How do you grip a protein surface where greasy methionines and aromatic rings lie among glycines, with charged side chains scattered around them? The nonpolar groups offer little to hydrogen-bond with, and the charges are costly to pull out of water. That was the problem facing a nanobody designed against a bacterial TfoX N-terminal domain-containing protein.

The target sequence: MPYDPHLADLMRDALKRRKGISEKKMFGGFCWMLNGNMLCGVEVGRFMFRVGKDLEAEALTRPGAVVIDFNGRRMGGMVWVEADACIETGLKDWISFAAQFAGSLPPK

The starting nanobody: EVQLQASGGGLVQPGGSLRLSCAASGIDVDTLVNSWYRQAPGKQREVVATIVADFMTDYQDSVEGRFTISRDMAKNTVYLQMNSLKPEDTAVYFCNADYLYSGSPGYWGQGTQVTVSS

Backbone model:
Amino acid sequence: MPYDPHLADLMRDALKRRKGISEKKMFGGFCWMLNGNMLCGVEVGRFMFRVGKDLEAEALTRPGAVVIDFNGRRMGGMVWVEADACIETGLKDWISFAAQFAGSLPPK
Amino acid sequence: EVQLQASGGGLVQPGGSLRLSCAASGIDVDTLVNSWYRQAPGKQREVVATIVADFMTDYQDSVEGRFTISRDMAKNTVYLQMNSLKPEDTAVYFCNADYLYSGSPGYWGQGTQVTVSS
């Protein structure tokens, strides 16, 4: 299964009061956009966050965060976060962290 | 039925340019990870450029600054602009559209030959 519906519902709840959020089917699952720029996503057992290259090192110090490798290429500026670790440390805190980058981009 | 159709290869002199096209049908290129790979004779297929929807591009070190991956959503097509071509760029080039998540199959186009020679 390309994404976990329960994790998607958790993300929807965490994002429900934030302005500028839209949902898009992407990558075989769901992603959420902030003012048209990708912010986060959900897979099975983990969330994806777009933090930008400048904040990536800091993001990787957080529990459960790992780099994204795709076909031998590191996808800079994006991280996977284990869902259990993310829920334990605060899903909204992760969203706010990622929004520093995505919220700084020109609206689409 | 999902199909990717790669085209635009050919014979070109060193320093020349080519633009490869990968026309997609049955899927929306905006929702997937799109890559160009190449395979030279006797070598393994390697990724040269990747675009993630509208917001991220990444390049193999040997082509950065010379190749540009892009797309046209109206035509549902992914491009690879190849400038300052060198003999070592000679290969069969393949386009790929894939899901970010493991466990989902991706899609491959047929190869298009690029030959860079005097």
């Amino acid at each position: 299964m390309p994404y976990d519906p329960h994790l998607a519902d958790l993300m929807r709840d965490a994002l429900k009061r934030r302005k500028g959020i839209s949902e898009k089917k992407m990558f075989g699952g769901f992603c959420w956009m902030l003012n048209g720029n990708m912010l986060c996503g959900v897979e099975v057992g983990r969330f994806m966050f777009r933090v930008g290259k400048d904040l990536e090192a800091e993001a990787l110090t957080r529990p459960g965060a790992v780099v994204i490798d795709f076909n031998g290429r590191r996808m800079g500026g994006m991280v996977w976060v284990e869902a259990d670790a993310c829920i334990e440390t605060g899903l909204k805190d992760w969203i706010s962290f990622a929004a520093q980058f995505a919220g700084s981009l020109p609206p689409k | 039925e999902v199909q990717l159709q790669a085209s635009g290869g050919g014979l070109v002199q060193p320093g020349g340019s080519l633009r490869l096209s990968c026309a997609a049908s049955g899927i929306d290129v905006d929702t997937l990870v799109n890559s160009w790979y190449r395979q030279a004779p006797g070598k393994q297929r390697e990724v040269v450029a990747t675009i993630v929807a509208d917001f991220m591009t990444d390049y193999q070190d040997s082509v950065e600054g010379r190749f540009t991956i892009s797309r046209d959503m109206a035509k549902n097509t992914v491009y690879l602009q190849m400038n300052s071509l060198k003999p070592e760029d000679t290969a069969v080039y393949f386009c790929n559209a894939d899901y970010l998540y493991s466990g989902s199959p991706g899609y491959w186009g047929q190869g298009t030959q690029v030959t860079v020679s005097s």

Every structure and binding effect here is a prediction model's presumably sensible guess, and none was measured. Residues are numbered sequentially along each chain, not by an antibody scheme. A script made each mutant from the reference, meaning the best design so far.

The first mutant combined A53->G in CDR2 with L100->F in CDR3. A53 only grazed the target's M26, while L100 lay against its F27, M48, F70, M75 and W80. Predicted binding was reduced. The model could not place the nanobody reliably, and the blame could not be divided between the mutations.

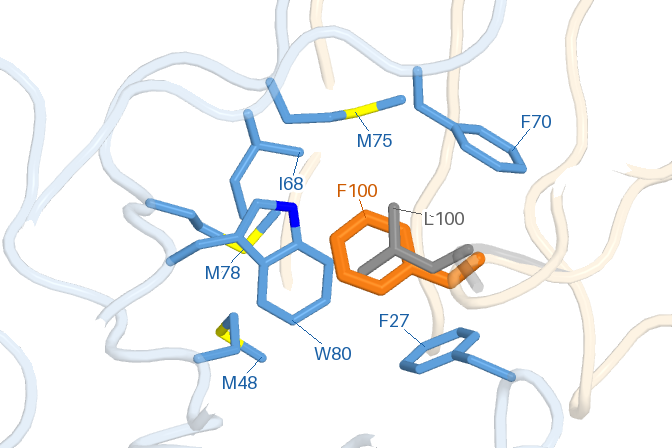
L100->F, with the old side chain in gray, the new one in orange, and target residues including F27, F70 and W80 in blue. These views use one predicted model apiece and draw its polar contacts as dashes; some don't hold up in repeat predictions, and the text doesn't count them.

Next came D30->Y, at a CDR1 residue salt-bridged to target K24, and L100->I in that same nonpolar cluster. The predicted effect was negative, with no trustworthy binding geometry. Either the lost charge or isoleucine's branching near the backbone might have been responsible.

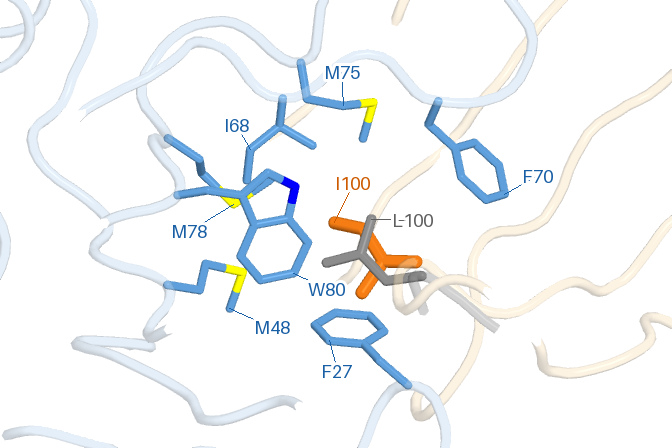
L100->I among target F27, M48, F70, M75 and W80.

D30->L also replaced the partner of target K24, this time alongside Y101->R. The CDR3 tyrosine had touched target P2, F27, G28, G29, E43 and W80, and both contacted V42 and hydrogen-bonded to its backbone. Predicted binding was essentially unchanged, so the reference stayed. L30 brushed target M26, while R101 formed a salt bridge with target E43, close to the like-charged R46. The new ion pair may have offset the lost contacts.

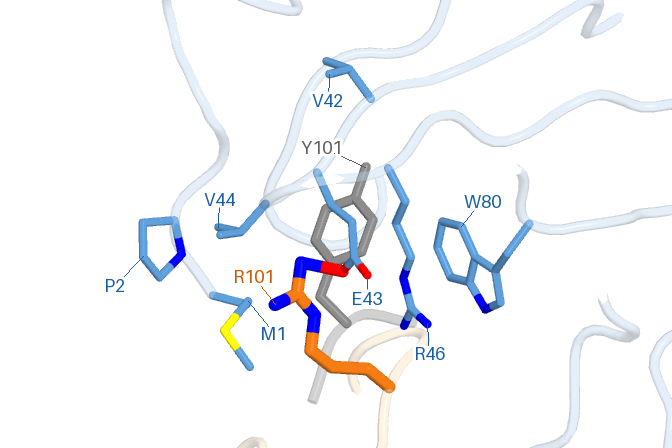
Y101->R near target E43, R46 and W80.

Y101->L swapped the same broadly engaged ring for an aliphatic group, and T31->V changed a CDR1 residue whose backbone hydrogen-bonded to that of target F27. The result was a large predicted loss. No dependable complex emerged to explain it.

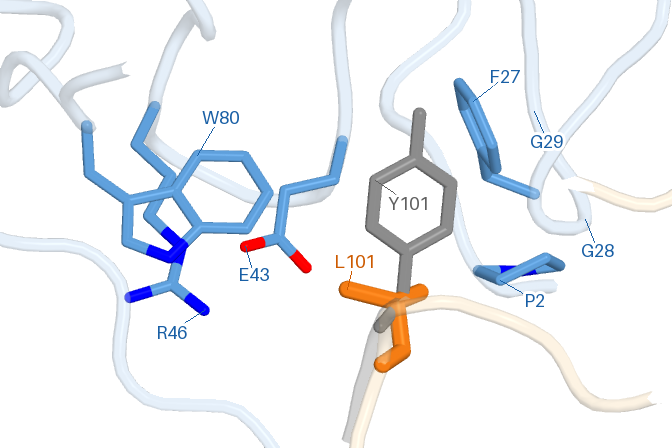
Y101->L beside target F27, G28, G29 and W80.

T31->F revisited that backbone partner of target F27, together with S102->K, at a CDR3 serine that scarcely reached target E43. By the model, this mutant was less likely to bind. Its placement was uncertain, leaving the cause open.

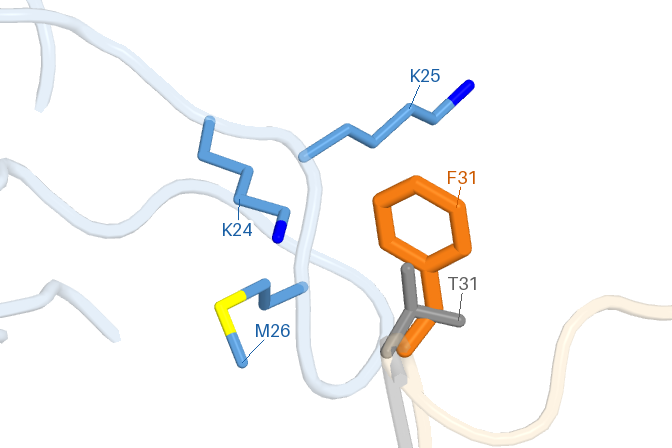
T31->F with target K24, K25 and M26.

L100->R, made alone, replaced the leucine nestled among the target's aromatic rings and methionines. Predicted binding fell, and the model found no convincing arrangement. A reasonable inference is that this greasy patch cannot compensate a charged group for losing its water.

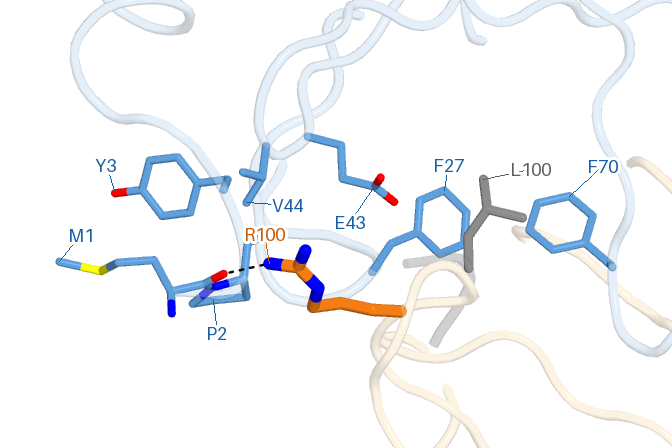
L100->R with target residues including F27, E43 and F70.

T31->I, again opposite the backbone of target F27, was paired with V52->Y, at a CDR2 valine resting on target F27 and M75. The predicted effect was strongly negative. There was no reliable structure to inspect, though tyrosine may have been too bulky for the valine's space.

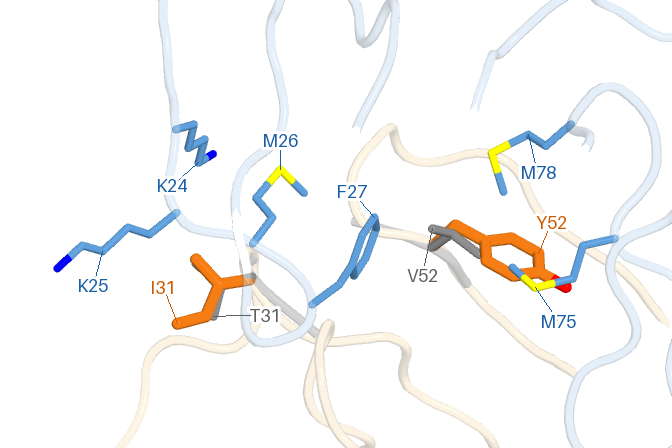
V52->Y and T31->I laid onto the earlier design's pose, near target M26, F27, M75 and M78.

M56->Y changed a CDR2 residue touching target M75, while L100->F put a ring into the cluster around target F70 and W80. The modelled interface improved, and this became the reference. Y56 kept the M75 contact and added a hydrogen bond to the backbone of target R74. F100 met target F27, I68, F70, M75 and W80, plausibly a good setting for an aromatic ring. Yet L100->F had also appeared in a losing pair, so the accompanying mutation evidently mattered.

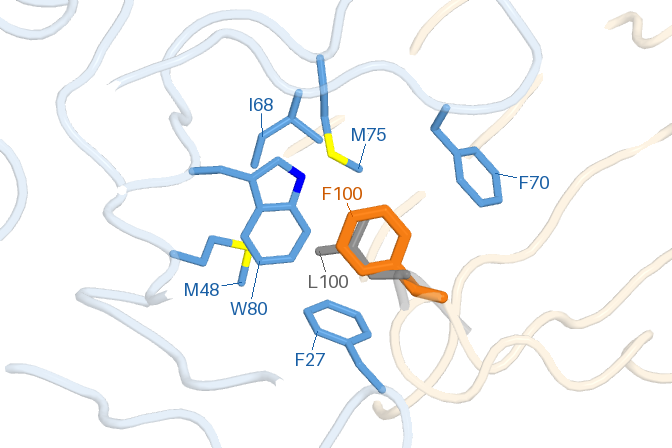
L100->F amid target F27, I68, F70, M75 and W80.

On this background came V52->M and Y101->F. V52 now touched target F27, and Y101 lay against target F27, G29, V42, E43, M48 and W80. A predicted gain followed, and both mutations were carried forward. M52 reached target M38 as well as F27. F101 kept a backbone hydrogen bond to target F27 and traded E43 for C31 and G41, while the nanobody's D30 lost its salt bridge. Shedding the hydroxyl may have let the ring settle into less polar surroundings, although the flexible methionine could also have contributed.

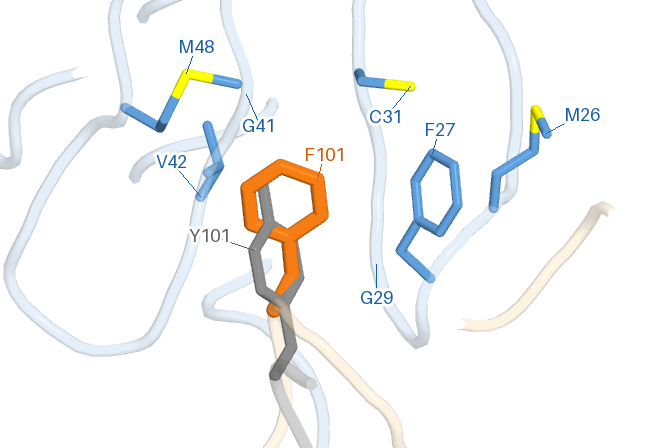
Y101->F against target F27, C31, G41, V42 and M48.

T31->D put a charge on the CDR1 residue bonded to the main chain of target F27. The predicted effect was neutral, and threonine was retained. D31 made the same hydrogen bond, presumably because that bond uses no side-chain atoms.

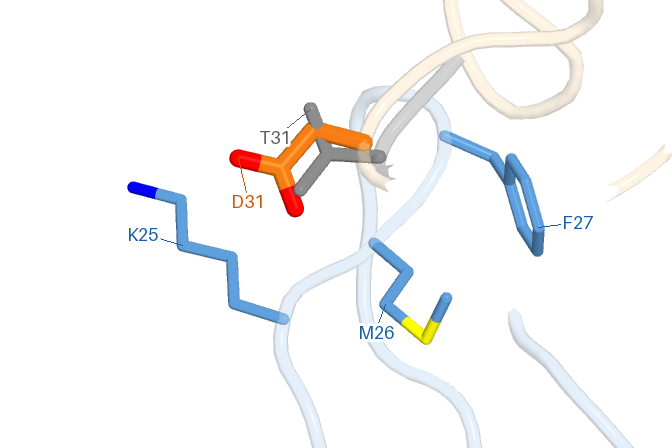
T31->D next to target K25, M26 and F27.

M52->Y and F100->Y introduced tyrosines where methionine had touched target F27 and M38, and phenylalanine had touched target I68, F70, M75 and W80. Predicted binding dropped sharply, and no credible docking remained. Crowding at 52 or a buried hydroxyl at 100 could each account for that.

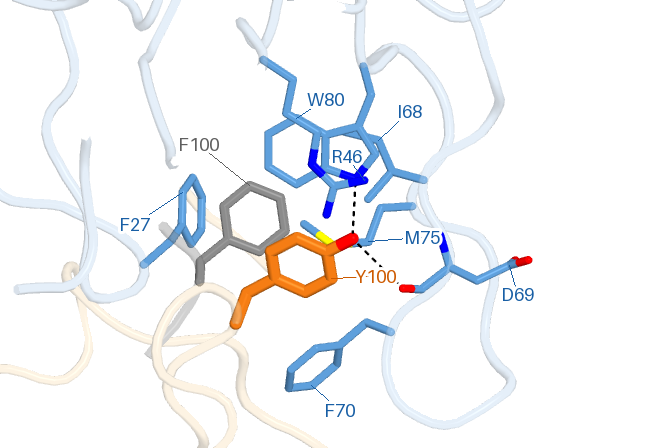
F100->Y with target I68, F70, M75 and W80.

D98->A trimmed a CDR3 aspartate that leaned on target F70 and hydrogen-bonded to N71. The modelled interface deteriorated. Alanine hardly reached F70 and lacked the hydrogen bond, which suggested that those contacts were useful in this reference.

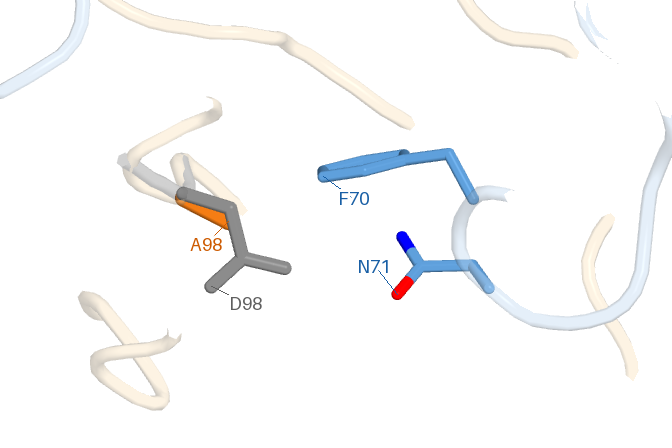
D98->A beside target F70 and N71.

Y99->K replaced a CDR3 ring lying over target F27 and G28, and F100->Y added a hydroxyl to the ring facing target F70 and W80. The model judged this mutant far less likely to bind. The nanobody shifted: K99 made a backbone hydrogen bond with target G28, and Y100 left the nonpolar cluster for target P2 and G28. That fits a site that disfavors the hydroxyl, though the lysine's share is unknown.

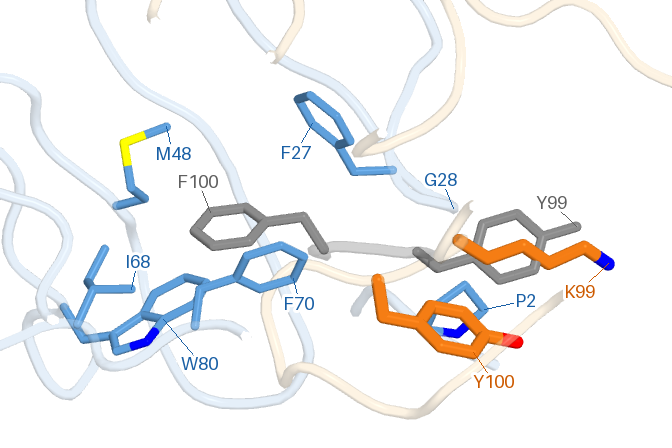
F100->Y and Y99->K with target P2, F27, G28, F70 and W80.

G103->R gave a side chain to a CDR3 glycine whose backbone had hydrogen-bonded to that of target M1. Predicted binding improved, making this the new reference. R103 lay against target E43, formed a salt bridge with it, and hydrogen-bonded to the backbone of V44. These interactions apparently outweighed any repulsion from the target's nearby R46.

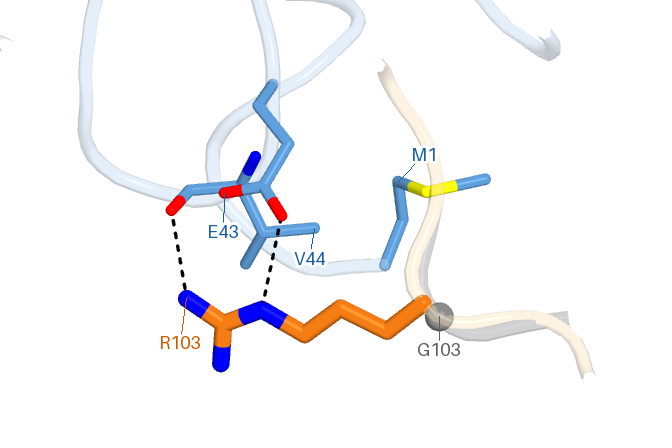
G103->R near target M1, E43 and V44.

D98->A was then made in the updated reference, where the aspartate still engaged target F70 and N71. This time predicted binding was about the same, and the mutation was not kept. Alanine again only skimmed F70, so the local contacts do not explain the different outcome.

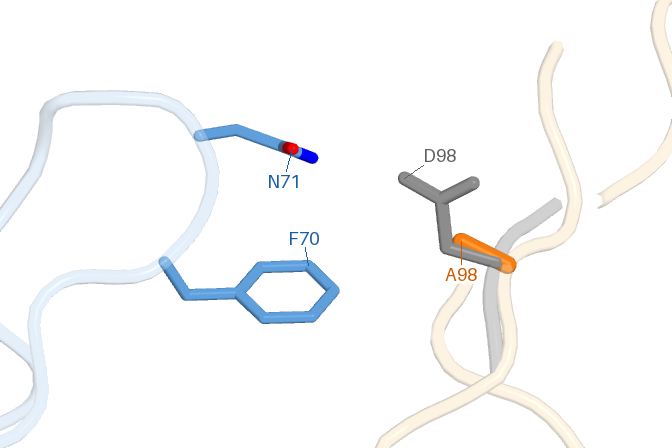
D98->A facing target F70 and N71.

D98->F offered those same two target residues an aromatic ring. It brought a predicted loss. F98 touched target F70 and R73, while the nanobody's framework Y37 switched its hydrogen bond from target N71 to R73, and its V33 lost contact with F70. The ring seems to have gained contacts at its neighbors' expense.

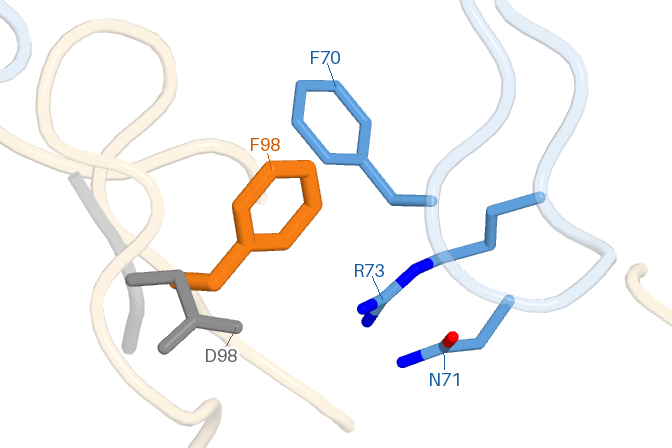
D98->F with target F70, N71 and R73.

Y99->L and R103->L replaced the ring over target F27 and G28 and the arginine paired with target E43. The modelled interface deteriorated badly. The nanobody moved, L99 held only F27, and L103 found no consistent partner. Losing the salt bridge probably hurt, and losing the flat ring may have too.

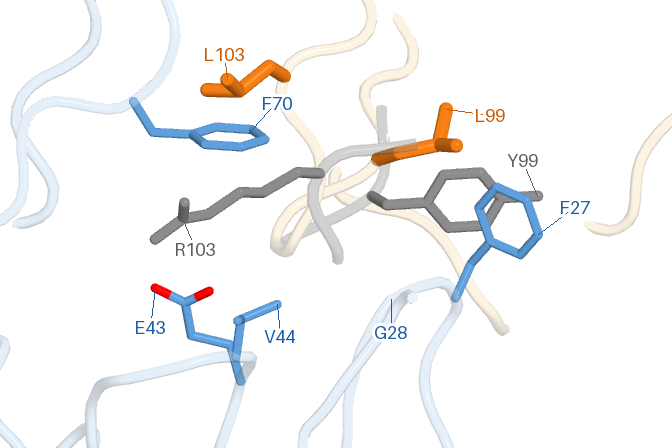
Y99->L and R103->L near target F27, G28, E43 and V44.

T31->Y and A53->W enlarged two small residues: T31 touched target M26 and bonded to the F27 backbone, while A53 just grazed F27. Predicted binding was greatly reduced. Y31 contacted target M26 and F27, and W53 spread across K24, M26, C31 and M38. However, the nanobody's M52 lost target F27, and its D54 lost a salt bridge to target K108. The added bulk may have disturbed the fit of CDR2.

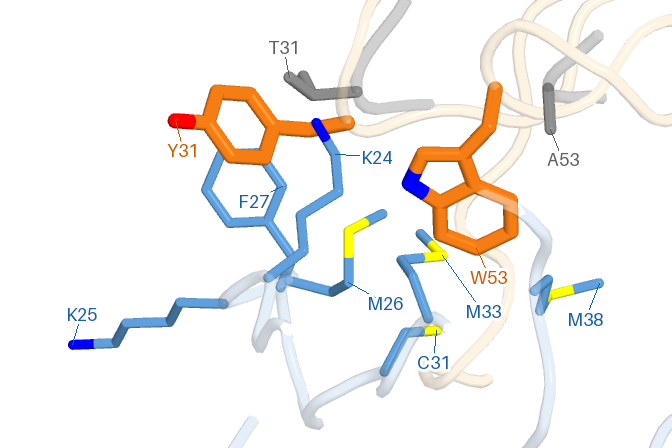
T31->Y and A53->W among target K24, M26, F27, C31 and M38.

F101->Y restored the hydroxyl to the ring touching target C31, G41 and M48, and R103->D reversed the charge facing target E43. The predicted loss was large. Y101 gave up those three contacts, and D103 had no stable contact with the target. Since tyrosine had served at 101 in earlier references, repulsion from E43 is a likely contributor, though it was not isolated.

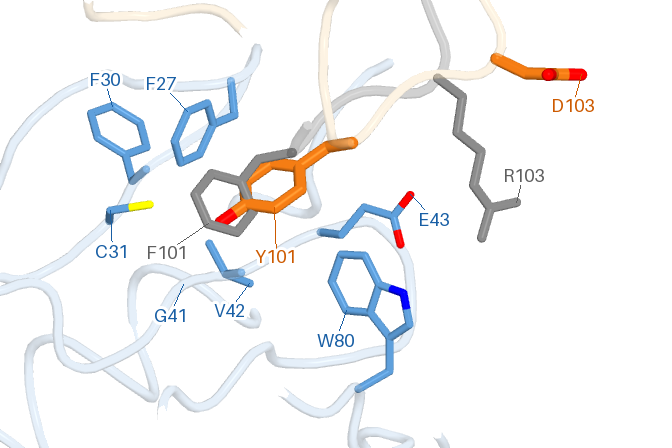
F101->Y and R103->D with target C31, G41, V42, E43 and W80.

The best design overall carried V52->M, M56->Y, L100->F, Y101->F and G103->R. By the model, it was far more likely to bind than the starting nanobody, and its interface was predicted with confidence.

Its sequence: EVQLQASGGGLVQPGGSLRLSCAASGIDVDTLVNSWYRQAPGKQREVVATIMADFYTDYQDSVEGRFTISRDMAKNTVYLQMNSLKPEDTAVYFCNADYFFSRSPGYWGQGTQVTVSS

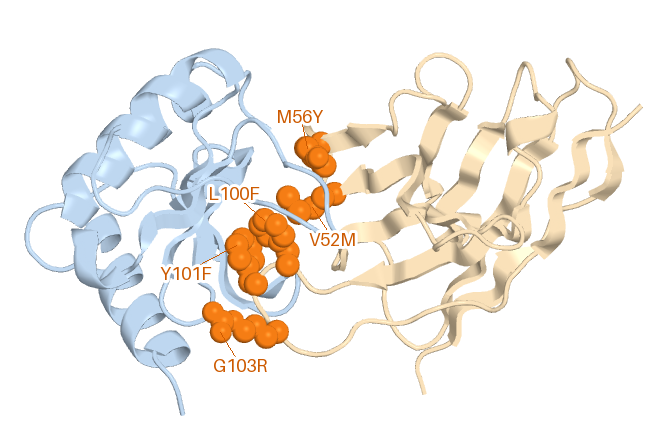
The whole final complex, with the target in pale blue, the nanobody in pale orange, and side chains that differ from the start as orange spheres.

For this target, the predictions favor an aromatic CDR3 with a nonpolar core. F100 sits among target I68, F70, M75 and W80, F101 reaches C31, G41 and M48, and Y99 covers F27 and G28. Binder positions 31, 100 and 101 also hold target F27 through backbone hydrogen bonds. In CDR2, a flexible methionine at 52 and rings at 55 and 56 meet the target's methionines, although the gains at 52, 56, 100 and 101 all came in pairs.

Around that core, the model prefers matched polar partners: arginine at 103 for target E43, aspartates at 54 and 58 for target K108 and R73, and, less decisively, aspartate at 98 for target N71. It argues against arginine at 100 and phenylalanine at 98. On the weaker evidence of double mutants, it also discourages tyrosine at 52 or 100, bulky residues at 31 and 53, removing the ring at 99, and leucine or aspartate at 103.